Interviewer: The target is an F5/8 type C domain-containing protein from Nematostella vectensis.

Target sequence: MPAYNARLNNDKAWAAGNRQNQFLQVDFGRQAAVVKIATQGHPKWALQQWVRSYTLSSSEDGQVWRDHVAASGETVFQGNTNPNGIVTNTVSPPLEGRYVRINTKKFSNFIAMRIELYGCFTVQ

Starting minibinder: MKVPFRLTIDIFVKRLGELVVEAKITVEPIEDGQELEVSKVERNEDKETDKYQVMEADIYRNIDGERKLVEKLTVLIDKKTLNIKFTFEPLN

Co-folded model of the target and the binder:
């Protein structure tokens, strides 16, 4: 049995329900495009925590979402395999929208990420 | 016209629903300083609520060597979801 109290209070129940919301969302406040993402796991080696794969999605209004699909048809980005290695993925075609989500799929132990997003705001 | 950025996010979740242990936000132009410059993004604990961590920065436009403050960037980090929201406010 895990040591933490997931089944004893609403915070733990919310966390279990939020496994359906296993994403990081960024509202850029204006139109943006993401062209590259770099990820790294938790720096504390002993924790063995990283995200192994993820998908990306975008939205103009925060309600209707579109999955990123590479020219190859691939939707899944390969992430980290260890705590400190940096994995860089080109996002092509660019992921465009005001809102973006990094949707975690597979992870080691807990969702832990160090993330850099590269892109641009669209003016006009 | 596109204005380049680099957004750095460090997110650590020890248990589901816990507050982000470390969030470090950097927004910067990638190109030389002919366009936008973002100051160091700093936490403003005075504006924080039970729901949000608050980070702030100033945005300058550089034209012909003249640095002009043009916007305030506020970044809200939802403590439960870890969702991030940017708000840009023009300054007069």
């Amino acid at each position: 049995m895990p040591a933490y109290n997931a089944r004893l209070n609403n915070d733990k129940a919310w966390a279990a329900g939020n496994r359906q919301n296993q994403f990081l969302q960024v509202d850029f406040g204006r139109q943006a495009a993401v062209v590259k993402i770099a990820t790294q796991g938790h720096p504390k080696w002993a924790l063995q925590q990283w995200v192994r794969s993820y998908t990306l999605s975008s939205s103009e209004d925060g309600q209707v979402w579109r999955d990123h699909v590479a020219a190859s048809g691939e939707t899944v980005f390969q992430g980290n395999t260890n705590p400190n290695g940096i994995v860089t993925n080109t996002v092509s075609p660019p992921l465009e929208g005001r809102y973006v989500r990094i949707n975690t799929k597979k992870f080691s132990n807990f969702i832990a990420m160090r993330i850099e997003l590269y892109g641009c705001f669209t003016v006009q | 016209m596109k204005v380049p950025f680099r957004l750095t996010i460090d997110i650590f979740v020890k248990r589901l629903g816990e507050l982000v242990v470390e969030a470090k936000i950097t927004v910067e132009p990638i190109e030389d300083g002919q366009e936008l410059e973002v100051s160091k993004v700093e936490r403003n604990e005075d504006k924080e609520t039970d729901k949000y961590q608050v980070m702030e920065a100033d945005i300058y436009r550089n034209i012909d060597g003249e640095r002009k403050l043009v916007e305030k960037l506020t970044v809200l980090i939802d403590k439960k979801t870890l969702n991030i929201k940017f708000t840009f406010e023009p300054l007069n």

Designer: Every structure and binding outcome here is computed, not measured.

Interviewer: What does the binder mutation I9M do?

Designer: It is predicted to be neutral, so the starting design remains the incumbent. Methionine keeps the backbone hydrogen bond to target I115 and the contact with L24, and also reaches I115 and L117 with its side chain. Either hydrophobic residue seems to fit this first-strand position.

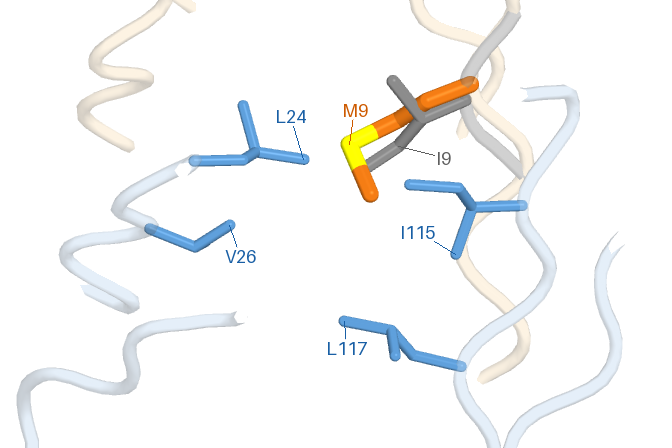
I9M near target L24, V26, I115 and L117, with the old side chain gray, the new one orange and target residues blue. In every panel, a dashed line is a polar contact in that particular model; some don't hold up in repeat predictions, and the text doesn't count them.

Interviewer: How about F86H with P90I, in the fifth strand?

Designer: Predicted binding is stronger, and this becomes the incumbent. The binder repositions: H86 trades target F28 for L24 and adds hydrogen bonds to the Q25 backbone, while I90 meets target R30, which proline did not. Isoleucine generally suits a strand better than proline, but either mutation could be responsible.

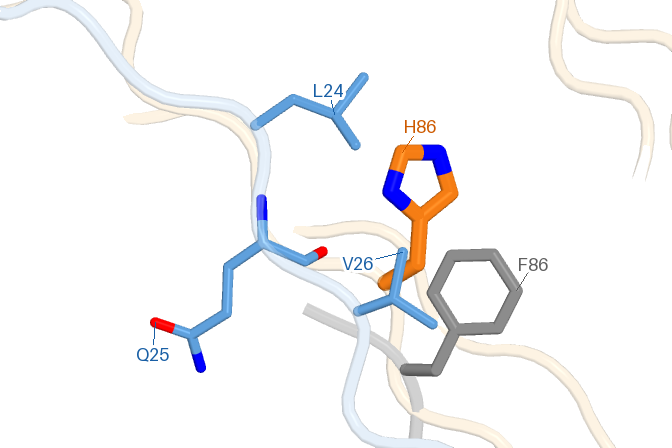
F86H near target L24, Q25 and V26, with the old binder overlaid on the new pose.

Interviewer: And P4Y with T87E?

Designer: The calculation strongly disfavors them, so both are dropped. Y4 leans on target C120, which proline only grazed, but E87 loses threonine's contact with target D27, and the binder moves. Repulsion between the two acids may contribute.

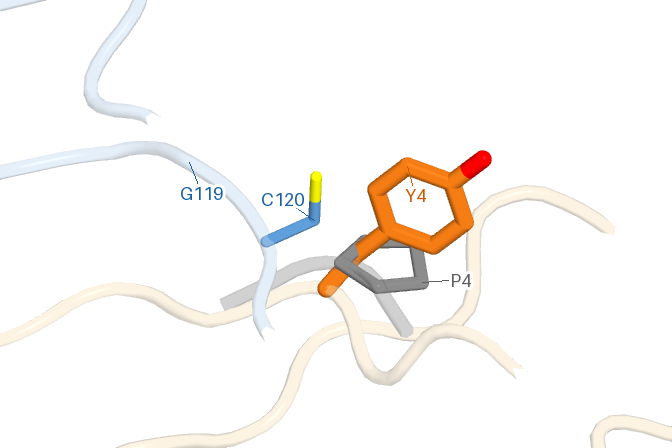
P4Y beside target G119 and C120.

Interviewer: What happens with K85I alone?

Designer: It is predicted to be beneficial and joins the incumbent. Lysine touched target F23 and Q25, whereas isoleucine touches only Q25. Contacts don't explain the gain; a beta-branched side chain may steady the strand that pairs with the target.

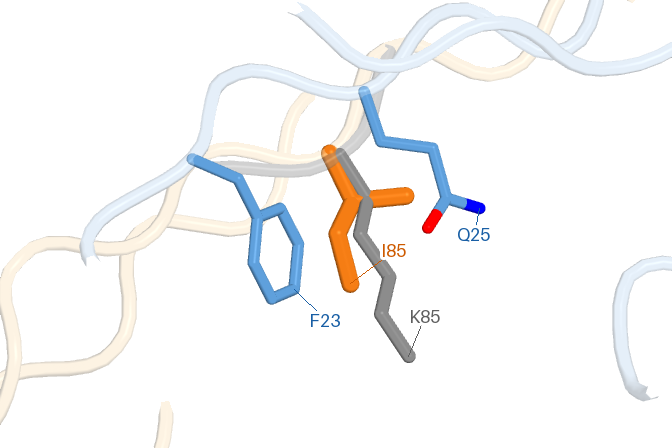
K85I beside target F23 and Q25.

Interviewer: Then T26I with I85E?

Designer: Predicted binding is weaker, and the incumbent stays. Binder position 26, in the second strand, makes no lasting target contact either way, and E85 still meets target Q25. Glutamate's lower strand preference could matter, though T26I may share the blame.

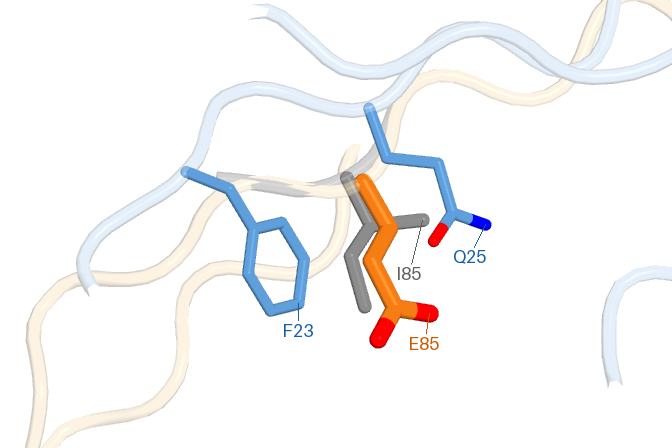
I85E beside target F23 and Q25.

Interviewer: What about V3L and I84L?

Designer: They are predicted to be highly deleterious and are discarded. L3 loses valine's contact with target V123, while L84 gains target W14 and L24. Both retain their backbone pairing, so the size of the penalty is hard to explain, although both give up beta branching.

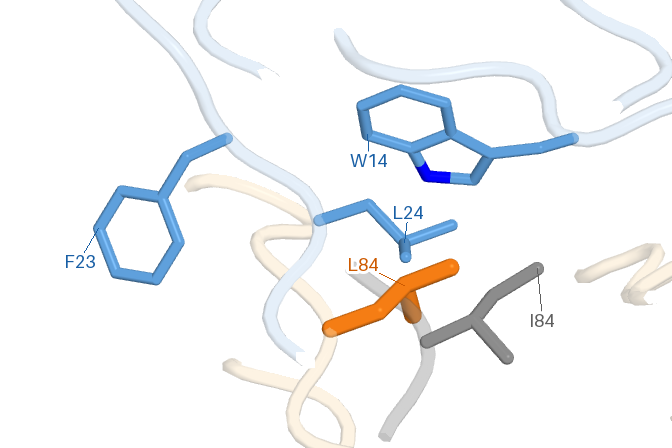
I84L near target W14, F23 and L24.

Interviewer: How do L7Q and F88Y fare?

Designer: They are predicted to destabilize the complex greatly, so neither is kept. Q7 swaps side-chain contact with target L117 for F28, and Y88 keeps phenylalanine's contacts with target V26 and F28. Both bring polar groups to a hydrophobic patch, which is probably costly.

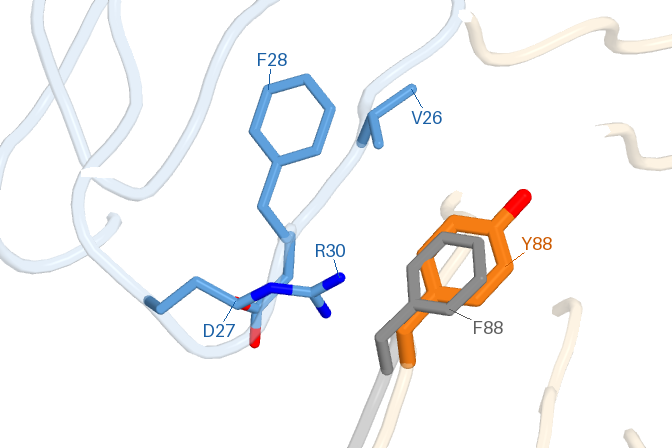
F88Y near target V26, D27, F28 and R30.

Interviewer: And L82F by itself?

Designer: It is predicted to be harmful, leaving the incumbent unchanged. Leucine rested against target I111, but phenylalanine only brushes target W14 and Q22. The rigid ring apparently cannot settle where leucine did.

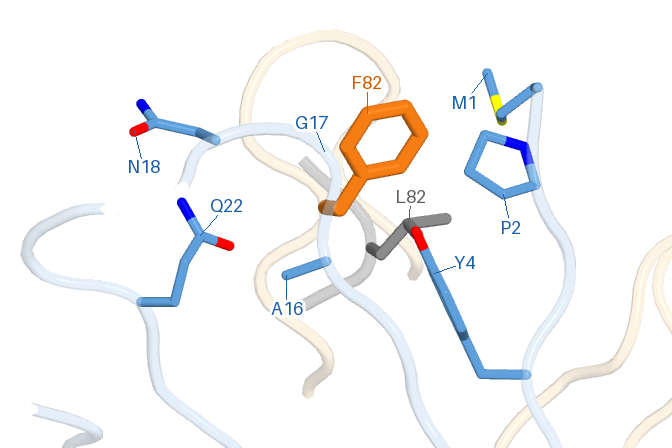
L82F with target residues including A16, G17, N18 and Q22.

Interviewer: What does V3W with R15L give?

Designer: Much weaker predicted binding, and both are rejected. L15 gains contact with target F110, but W3 loses the backbone hydrogen bond to target F121 and the contact with V123. The bulky ring may pry this end of the strand away.

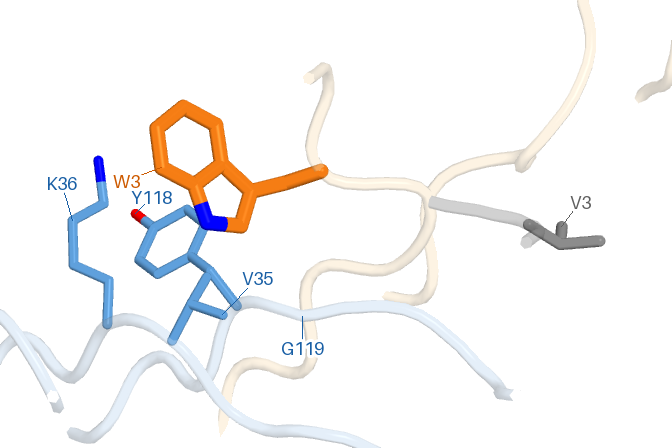
V3W near target V35, K36, Y118 and G119, with the old binder overlaid on the new pose.

Interviewer: How about M1I with H86L?

Designer: The calculation favors this pair, making it the incumbent. I1 keeps the backbone bond to target V123. L86 gives up target L24 and histidine's extra hydrogen bond but stays paired with Q25 and D27, while binder I84 gains target L24 and K14 gains F110. Leucine may suit the hydrophobic V26 beside it, though the round cannot separate the mutations.

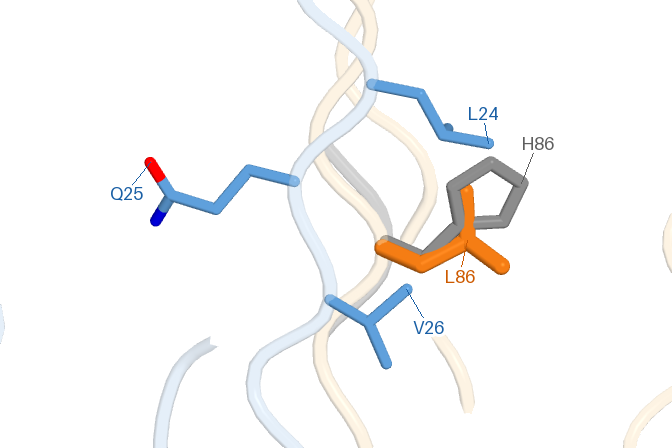
H86L near target L24, Q25 and V26.

Interviewer: And I85V?

Designer: It is predicted to be harmless, with no gain, so isoleucine stays. Valine also touches target Q25, consistent with beta branching mattering more than length here.

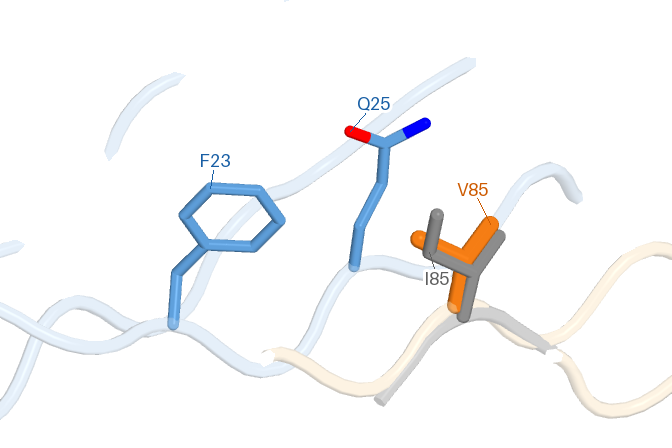
I85V beside target F23 and Q25.

Interviewer: What about I11K with L82R?

Designer: These are predicted to be deleterious and are set aside. K11 adds a hydrogen bond to the backbone of target I111, but binder V13 loses its pairing there. R82 loses both leucine's I111 contact and the backbone bond to target Q22. Long, charged side chains seem ill suited around this hydrophobic spot.

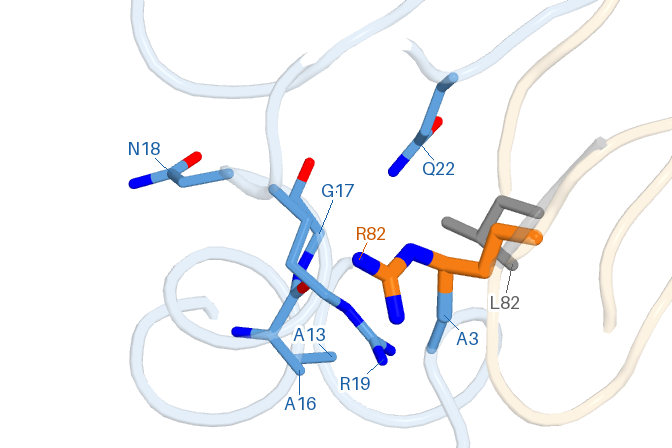
L82R with target residues including A16, R19 and Q22, and the old binder overlaid on the new pose.

Interviewer: Then I9A with D10Y?

Designer: Predicted binding weakens, so the incumbent holds. Alanine no longer reaches target L24. Tyrosine stays against target R114 but loses aspartate's hydrogen bond to H42, and removes a negative charge beside that arginine. Either loss could matter.

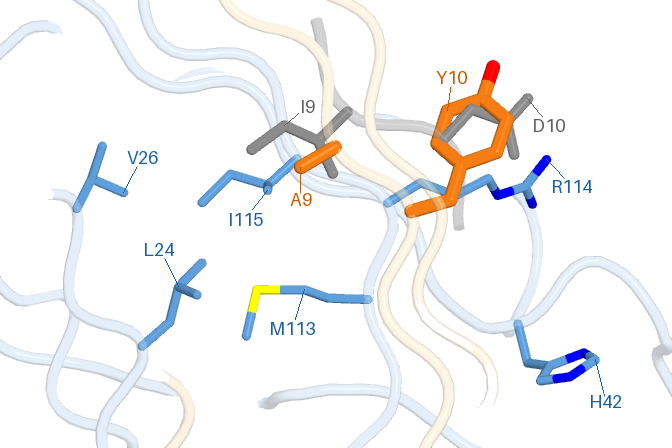
I9A and D10Y near target L24, V26, H42, M113, R114 and I115.

Interviewer: What does V3I do?

Designer: It is predicted to be neutral, and valine is retained. Isoleucine preserves the backbone bond to target F121 and touches V123. Unlike leucine or tryptophan, it shares valine's beta branching, which may be why it is tolerated.

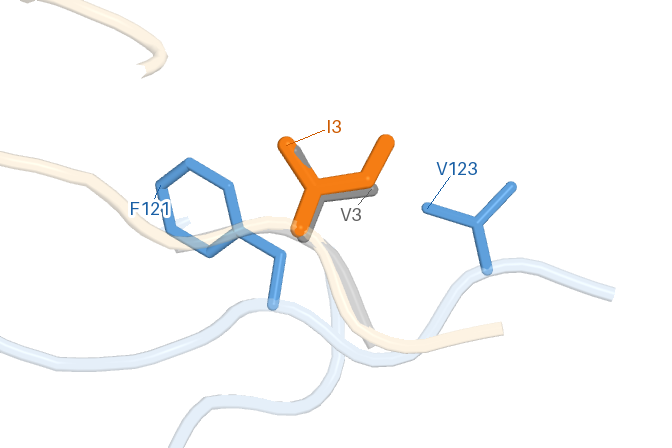
V3I beside target F121 and V123.

Interviewer: And I11V with V13Y?

Designer: The calculation disfavors them, and neither is adopted. V11 stays paired with target M113. Y13 lies against target F110 but loses the backbone bond to I111, while binder K14 leaves F110. The aromatic contact may come at the expense of strand pairing.

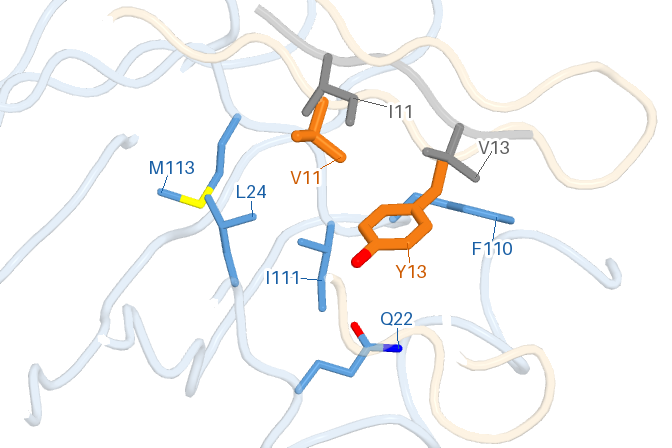
V13Y and I11V near target Q22, L24, F110, I111 and M113.

Interviewer: How do L7A and E22Q fare?

Designer: They are predicted to destabilize the complex, so the incumbent stands. A7 keeps its backbone bond but loses side-chain contact with target V26 and L117, probably leaving a gap. In the second strand, Q22 loses glutamate's contact with target W45.

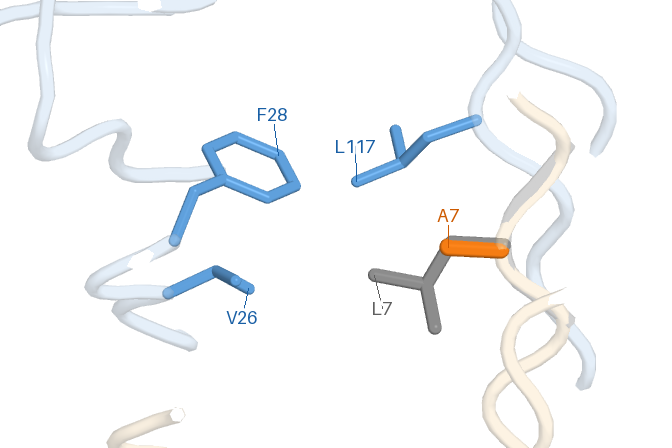
L7A near target V26, F28 and L117.

Interviewer: What about E22L with I84L?

Designer: The pair is predicted to be harmful and is dropped. L22 also loses target W45, and L84 keeps target L24 but loses I111. I84L has appeared in both this and an earlier disfavored pair, which casts suspicion on it without isolating it.

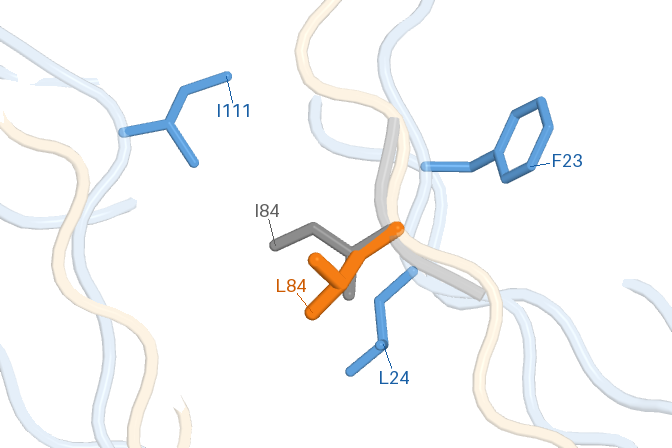
I84L near target F23, L24 and I111.

Interviewer: Which design comes out best?

Designer: The incumbent, which differs from the start by M1I, K85I, F86L and P90I. Its predicted binding is much stronger than the starting design's, and its modelled interface is confident.

Final sequence: IKVPFRLTIDIFVKRLGELVVEAKITVEPIEDGQELEVSKVERNEDKETDKYQVMEADIYRNIDGERKLVEKLTVLIDKKTLNIILTFEILN

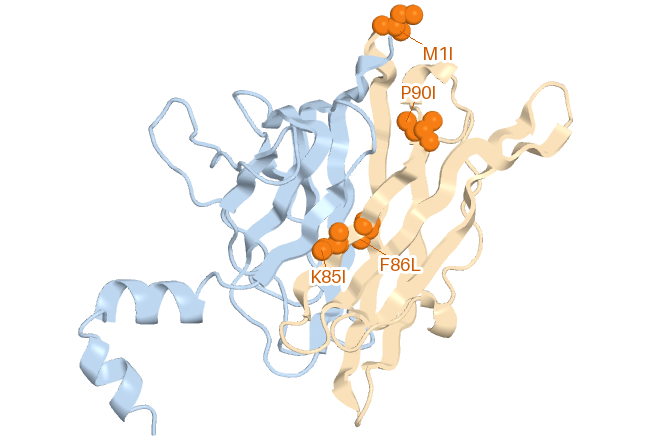
The final complex, with the target pale blue, the binder pale orange and side chains that differ from the start as orange spheres.

Interviewer: What does this target want from a binder?

Designer: The predictions favor backbone pairing along two stretches: the binder's first strand with target N109 to V123, and its fifth with target F23 to D27. Between them, binder F5, L7, I9, I84, L86 and F88 cover a hydrophobic surface including target L24, V26, F28 and L117. Position 9 accepts methionine too.

They also favor valine or isoleucine at binder positions 3 and 85, and leucine at 82 against target I111. More tentatively, since the evidence comes from paired mutations, they favor keeping V13, I84 and I90, along with D10 by target H42 and R114, E22 by W45, and T87 by D27.

Designs are predicted to fare worse when they shrink the hydrophobic side chains at 7 or 9, add polar groups to that surface, put an acid beside target D27, or place bulky rings at 3, 13 or 82. A new side-chain contact does not appear to make up for lost backbone pairing.